Researcher: The target is the flagellar motor switch protein FliN from Legionella beliardensis: MHKRKKKKNCSEDELTHMAHLPITVNIVYGSAKINLFDLINLKSGDMLELDQYFDEPLEICVNGKVVAKGELEHRKEGLGIRITTVHSKAKRLSCLNN

The starting minibinder is: PLLPFDRIAVSIGEPGSEMDAQVIAQIEALKALVRQGLSPAEIERRFEEIRRRRPGPAPELLPRVETDDDGEPVAELRVVQVIRYPPPAQ

Backbone model:
């Protein structure tokens, strides 16, 4: 039996359940433009390059509003994001209230 | 693995990450719609229906299909990680 440290029970989890407002978080990796002929002919070994560089900060949006930026980090288990910029408290609050 | 100075890219075929695998599956769904010969607007509508049936925190492909200046149909493929609360039912 593996013991775990006591997990902090947070009343915020309960309040989040009671609020029940839908929350959508978007992390934008970028976009690519390709004609439909080239699209259907993509094959193993091809790369679909996005218009975003790996070292550029990515926008992190909550309910359609940018609240933060983060950098992609390559990790053994996949890609991770390290938060580098957080918008002001007033701007973040406007995202929650619409 | 990606280098810090490279563009973000999706590797077709053998995925190098979980993001690649999810986006590749959506690219295949989009290709299937294109092969049907549908209009750009119909491709977008049908893909949106397919996309909505894929619940969970996964990268999503958001295509916009349009006609370029030469009259060729083109797609702008936006790749977004979308996390929804509460999670969609399965």
């Amino acid at each position: 039996m593996h013991k775990r440290k006591k997990k902090k029970n947070c009343s915020e989890d309960e309040l989040t359940h009671m609020a029940h407002l839908p929350i959508t978080v978007n992390i934008v990796y970028g976009s690519a433009k390709i004609n439909l002929f080239d699209l259907i002919n993509l094959k193993s070994g091809d790369m679909l390059e996005l218009d975003q560089y790996f070292d550029e900060p990515l926008e992190i949006c909550v309910n359609g509003k940018v609240v933060a930026k983060g950098e992609l980090e390559h990790r053994k288990e996949g890609l991770g994001i390290r938060i580098t910029t957080v918008h002001s408290k007033a701007k973040r609050l406007s995202c929650l209230n619409n | 693995p990606l280098l810090p100075f490279d563009r973000i890219a999706v590797s077709i075929g053998e995925p190098g990450s979980e993001m690649d695998a999810q986006v590749i599956a959506q690219i295949e769904a989009l290709k299937a719609l294109v092969r049907q010969g549908l209009s750009p607007a119909e491709i977008e509508r049908r893909f949106e229906e397919i996309r909505r049936r894929r619940p969970g925190p996964a990268p999503e492909l958001l295509p916009r299909v349009e006609t370029d200046d030469d009259g060729e149909p083109v797609a702008e493929l936006r790749v977004v990680q979308v996390i929804r609360y509460p999670p969609p039912a399965q």

Modeller: All structures and changes in binding here are computed, and none has been confirmed by measurement.

Researcher: Is this binder improved by Q81L?

Modeller: It appears not; predicted binding is about the same. In the binder's third strand, leucine keeps glutamine's backbone hydrogen bonding and packing with target I27 but loses touch with Y29, a contact that seems dispensable. The starting design remains the parent.

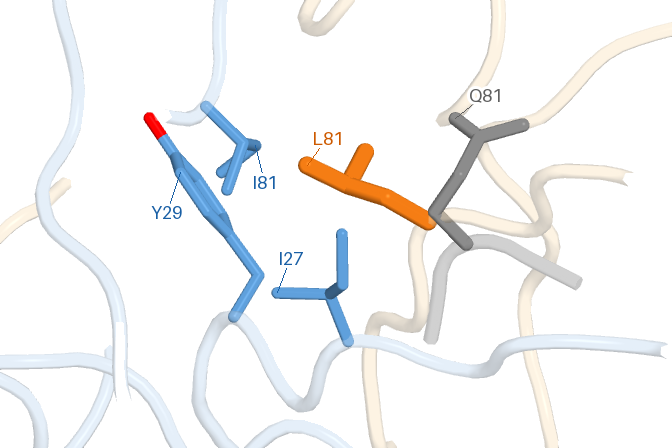
Q81L near target I27 and Y29, with old side chains gray, new ones orange and target residues blue. These views use one predicted model apiece and draw its polar contacts as dashes; the text goes by what most predictions agree on, which may be fewer bonds.

Researcher: Does the mutant with P4D, K31F, A75P and L77F retain, exceed or fall short of the parent's binding?

Modeller: It is predicted to fall far short, with no reliable placement on the target. Binder A75 and L77 normally pair their backbones with target I34 and A32. Proline lacks an amide hydrogen and could break that pairing, though any of the substitutions may contribute.

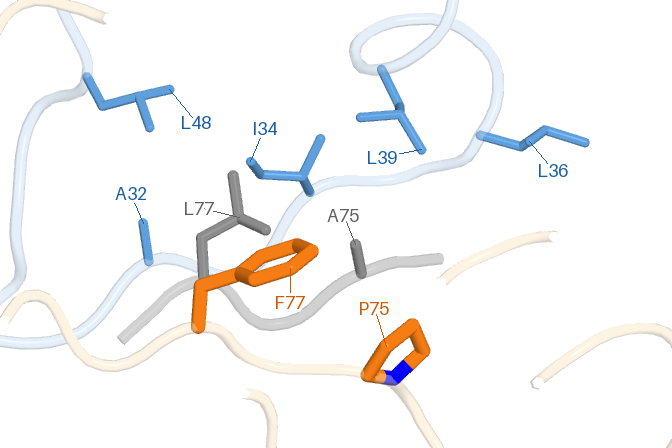
L77F and A75P near target A32, I34, L36 and L39.

Researcher: What's the effect of I12P, L30Y, L77N and Y85D?

Modeller: Negative, and strongly so in the prediction, which finds no convincing complex. In the parent's first strand, I12 bonds to the backbone of target G45 and D46 and rests against L42. Proline could disrupt this, while asparagine at binder 77 would meet nonpolar target I34.

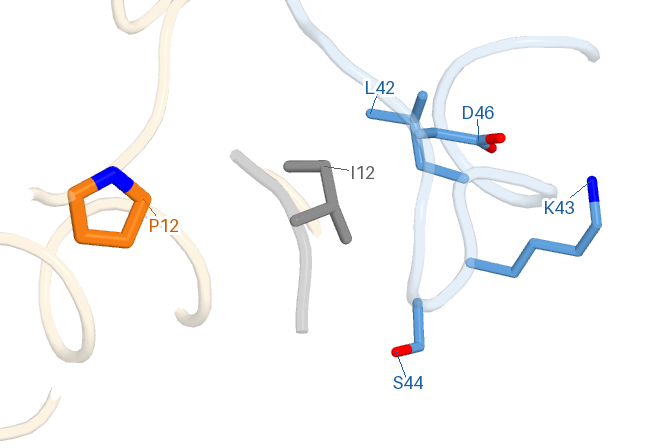
I12P laid onto the parent's pose, near target L42, K43, S44 and D46.

Researcher: After A75M, how well does this binder bind?

Modeller: Probably about as well as before. Methionine keeps the backbone pairing with target I34 and reaches L36 and L39. However, binder V65 loses contact with L36, and P73 loses its hydrogen bond there, so the changes may cancel. The parent stays.

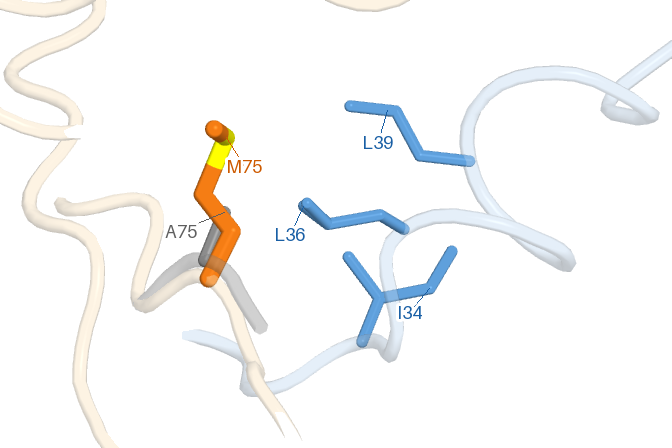
A75M near target I34, L36 and L39.

Researcher: Tell me whether E66R, V82I, I83W and R84Q leave binding better or worse.

Modeller: Neither; predicted binding looks about equal. E66R turns a salt bridge with target K33 into a meeting of like charges, while binder Q84 gains contact with target P22. Binder W83 preserves the backbone pairing with target V25. This set is tolerated but not kept.

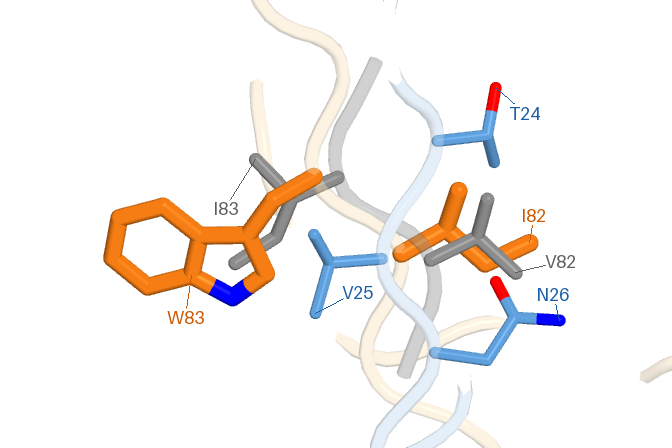
I83W and V82I near target T24, V25 and N26.

Researcher: Is the binder improved by F5G, D6E, S11A and S39P?

Modeller: It appears so, and this mutant becomes the parent. In the binder's opening loop, F5 only grazed target Y53 and D55, whereas G5 hydrogen-bonds to D55 through its backbone, perhaps helped by glycine's flexibility. Binder E6 stays paired with target F54, A11 gains contact with target M47, and P39 makes no lasting contact. No substitution can be credited alone.

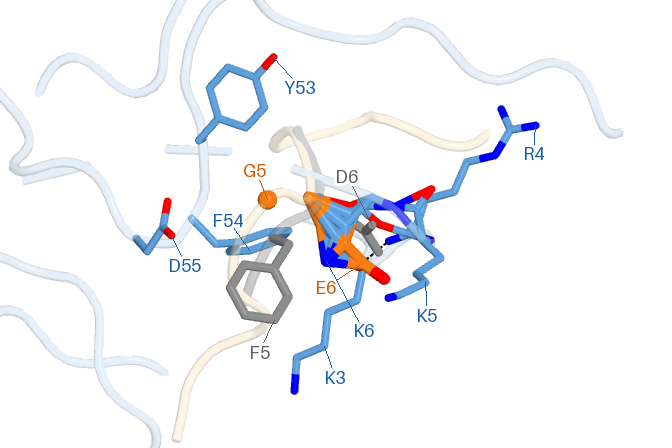
D6E and F5G near target Y53, F54 and D55.

Researcher: Does the mutant with E6A, P59K, L77M and Q81R retain, exceed or fall short of this parent's binding?

Modeller: It is predicted to fall short. Binder M77 trades leucine's packing against target I34 for A32 and L39. Target Y29 loses both its contact with binder 59 and its hydrogen bond from binder 81. The substituted positions keep their backbone pairing, so these side-chain losses may matter.

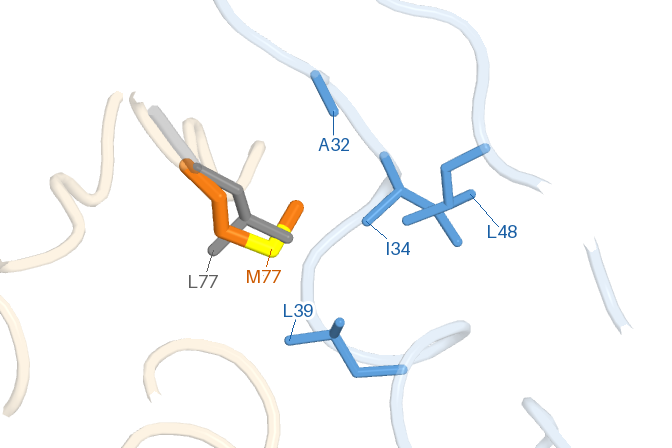
L77M near target A32, I34, L39 and L48.

Researcher: What's the effect of L2M?

Modeller: Neutral, as modelled, so the parent stays. Leucine lay against target L72, E73 and H74, while methionine only brushes F54. Binder G5 also loses its bond to target D55, suggesting that these loop contacts are not essential.

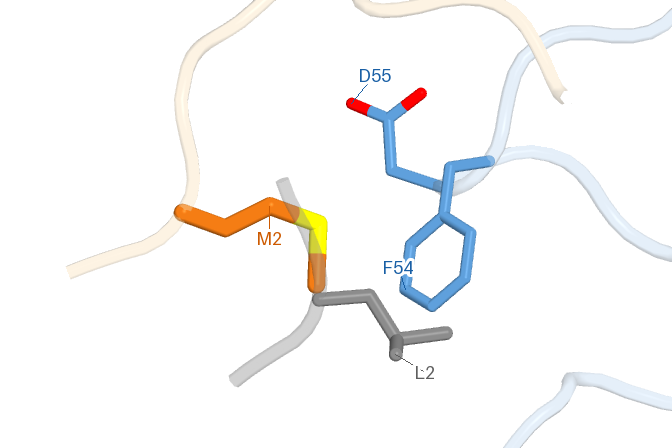
L2M near target F54 and D55, with the parent laid onto the new pose.

Researcher: After A9L, G16A, L77F and Y85W, how well does it bind?

Modeller: Probably far less well. Binder L9 adds contact with target M47, and F77 adds target L39 while keeping I34. Elsewhere, binder P59 and V65 part from target Y29 and L36. The bulky ring at 77 might displace its surroundings, but the contacts do not clearly explain so large a drop.

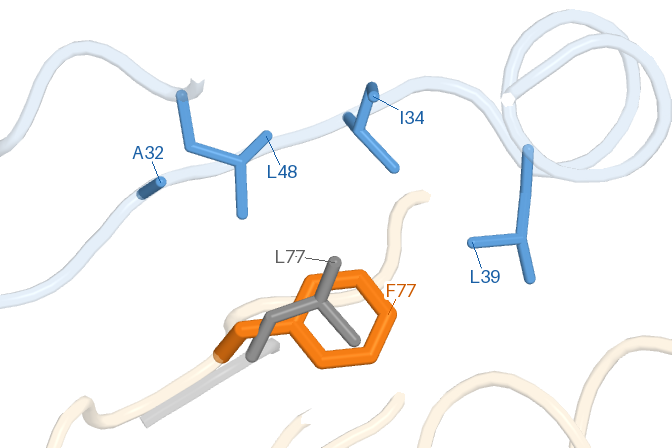
L77F near target A32, I34, L39 and L48.

Researcher: Do P4E, P73I, L77Q and V82L leave binding better or worse?

Modeller: Much worse, by prediction. Binder Q77 keeps its backbone pairing with target A32 but loses the packing against I34, plausibly because a polar amide suits that greasy patch poorly. Binder E4 also puts a negative charge near target D55, while I73 preserves proline's contacts with target L36.

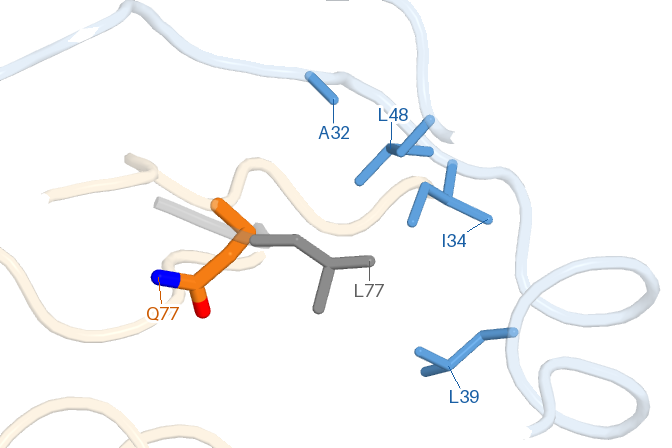
L77Q near target A32, I34, L39 and L48.

Researcher: Is the binder improved by L2F, P4K, R7W and A9Y?

Modeller: It appears not; predicted binding worsens. Binder W7 still touches target Y53, but F2, K4 and Y9 find no steady partners, and position 9 gives up target E49. Binder I8 and A11 also lose target F54 and M47, so the larger side chains may unsettle this stretch.

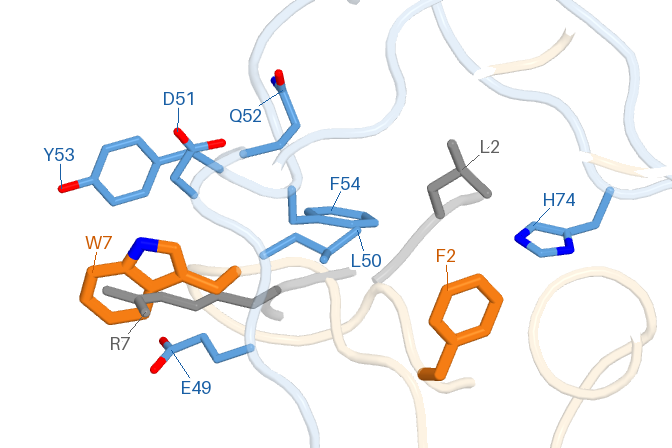
R7W and L2F near target E49, Y53, F54 and H74.

Researcher: Does the mutant with I8L, D20E, L30A and V74T retain, exceed or fall short of the parent's binding?

Modeller: It falls short in the prediction. Binder L8 sits much as isoleucine did, against target L50 and F54. In the binder's helix, A30 hardly reaches target L39, which leucine covered. That lost hydrophobic contact is a plausible cause, though it is not isolated.

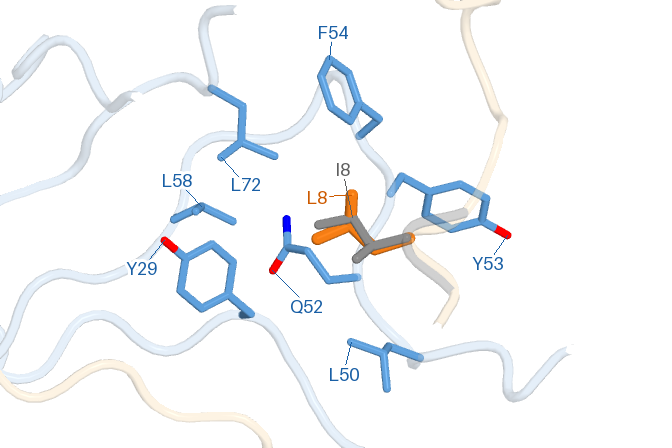
I8L near target Y29, L50, Q52 and F54.

Researcher: What's the effect of I8Y, V34Y, E76I and V79N?

Modeller: Negative, with a large predicted loss, although the substituted positions keep most contacts. Binder N79 puts a polar group where valine met target Y29 and L50. The tyrosines may also crowd their sites, binder 8 beside target L50 and F54, and binder 34 beside target L36 and I40.

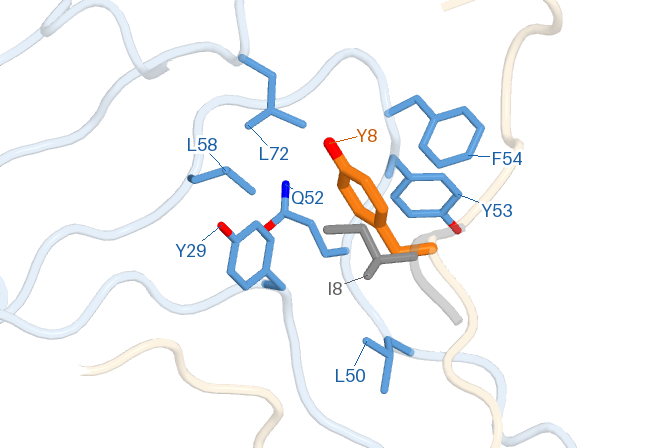
I8Y near target L50, Y53, F54 and L58.

Researcher: After P73L, how well does it bind?

Modeller: Probably far less well. Leucine still touches target L36, but their backbone hydrogen bond disappears, and binder A9, A11 and I12 lose contacts too. The A75M mutant lost that bond without apparent harm, so the bond alone is an unlikely explanation. Proline's rigid ring may help position the third strand.

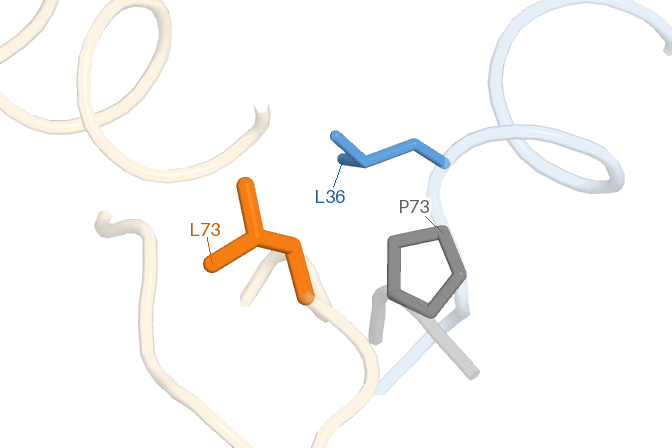
P73L near target L36, with the parent laid onto the new pose.

Researcher: Tell me whether P59Y leaves binding better or worse.

Modeller: Better, as predicted, making this the parent. In the binder's second strand, tyrosine lies against target Y29 as proline did, and its aromatic ring probably offers a broader surface. Binder I8 also gains target L58. The gain comes despite binder K31 and R35 losing hydrogen bonds to the target's backbone.

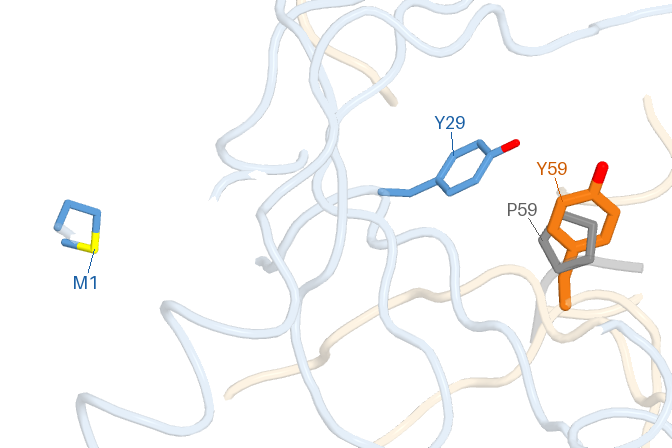
P59Y near target Y29.

Researcher: Is this binder improved by G13T, K31E, L77Q and I83T?

Modeller: It appears not; predicted binding worsens greatly, and no dependable pose emerges. Binder K31 and L77 lay against target L39, I40 and I34. Shorter, acidic glutamate and polar glutamine may cover that nonpolar surface poorly, though the cause remains uncertain.

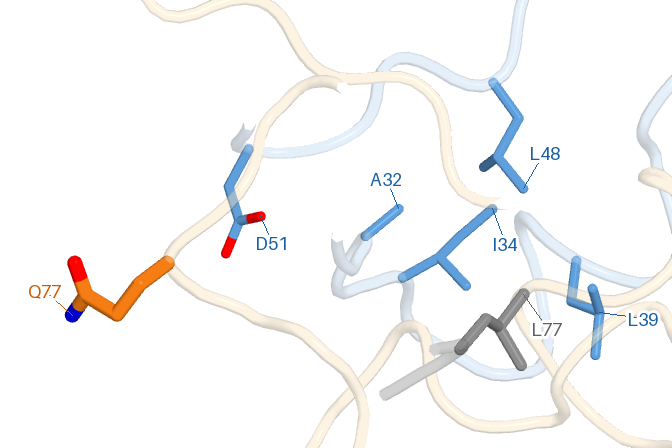
L77Q laid onto the parent's pose, near target A32, I34, L39 and L48.

Researcher: Does the mutant with P1R, L30V, V74T and L77P retain, exceed or fall short of the parent's binding?

Modeller: It is expected to fall far short, again without a credible complex. Proline at binder 77 cannot donate a backbone hydrogen bond to target A32, and the shorter V30 might lose target L39.

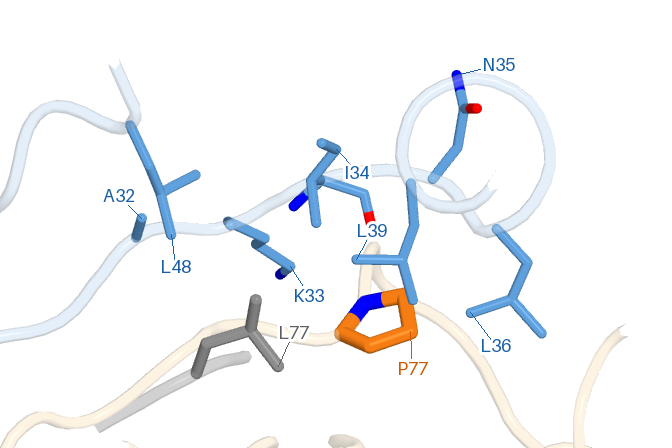
L77P laid onto the parent's pose, near target A32, K33, I34 and L39.

Researcher: Which design comes out best, and what does this target want?

Modeller: The best carries F5G, D6E, S11A, S39P and P59Y, and is predicted to bind far better than the start, with a confidently modelled interface: PLLPGERIAVAIGEPGSEMDAQVIAQIEALKALVRQGLPPAEIERRFEEIRRRRPGPAYELLPRVETDDDGEPVAELRVVQVIRYPPPAQ

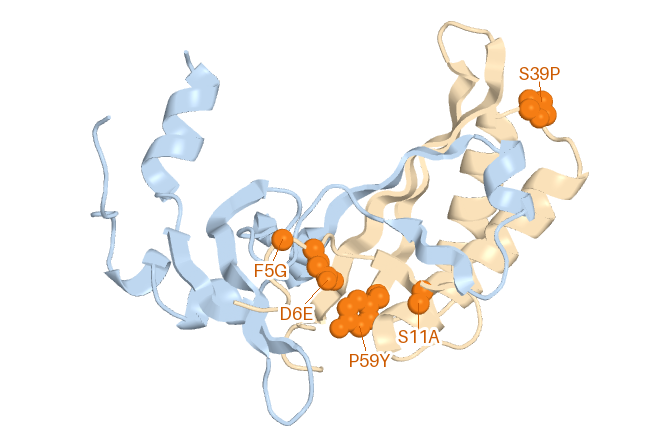
The final complex, with the target pale blue, the binder pale orange and side chains that differ from the start as orange spheres.

Modeller: The predictions favor extended backbone pairing, with binder 73 to 85 running along target L36 to I23, and binder 6 to 12 along target F54 to G45. On the binder, they favor proline at 73, tyrosine at 59 against target Y29, and leucine at 77 against target I34. Every mutant replacing L77 fares worse, though each carries other substitutions.

Less directly, they support aliphatic side chains at binder 8, 12, 30, 34 and 79, covering target L50, L42, L39, L36 and I40. The small G5 and A11 belong to a favorable set, while binder 2, 75 and 81 tolerate the single substitutions tried. The patterns to avoid appear to be new prolines in the paired strands, and polar or oversized side chains at those hydrophobic positions.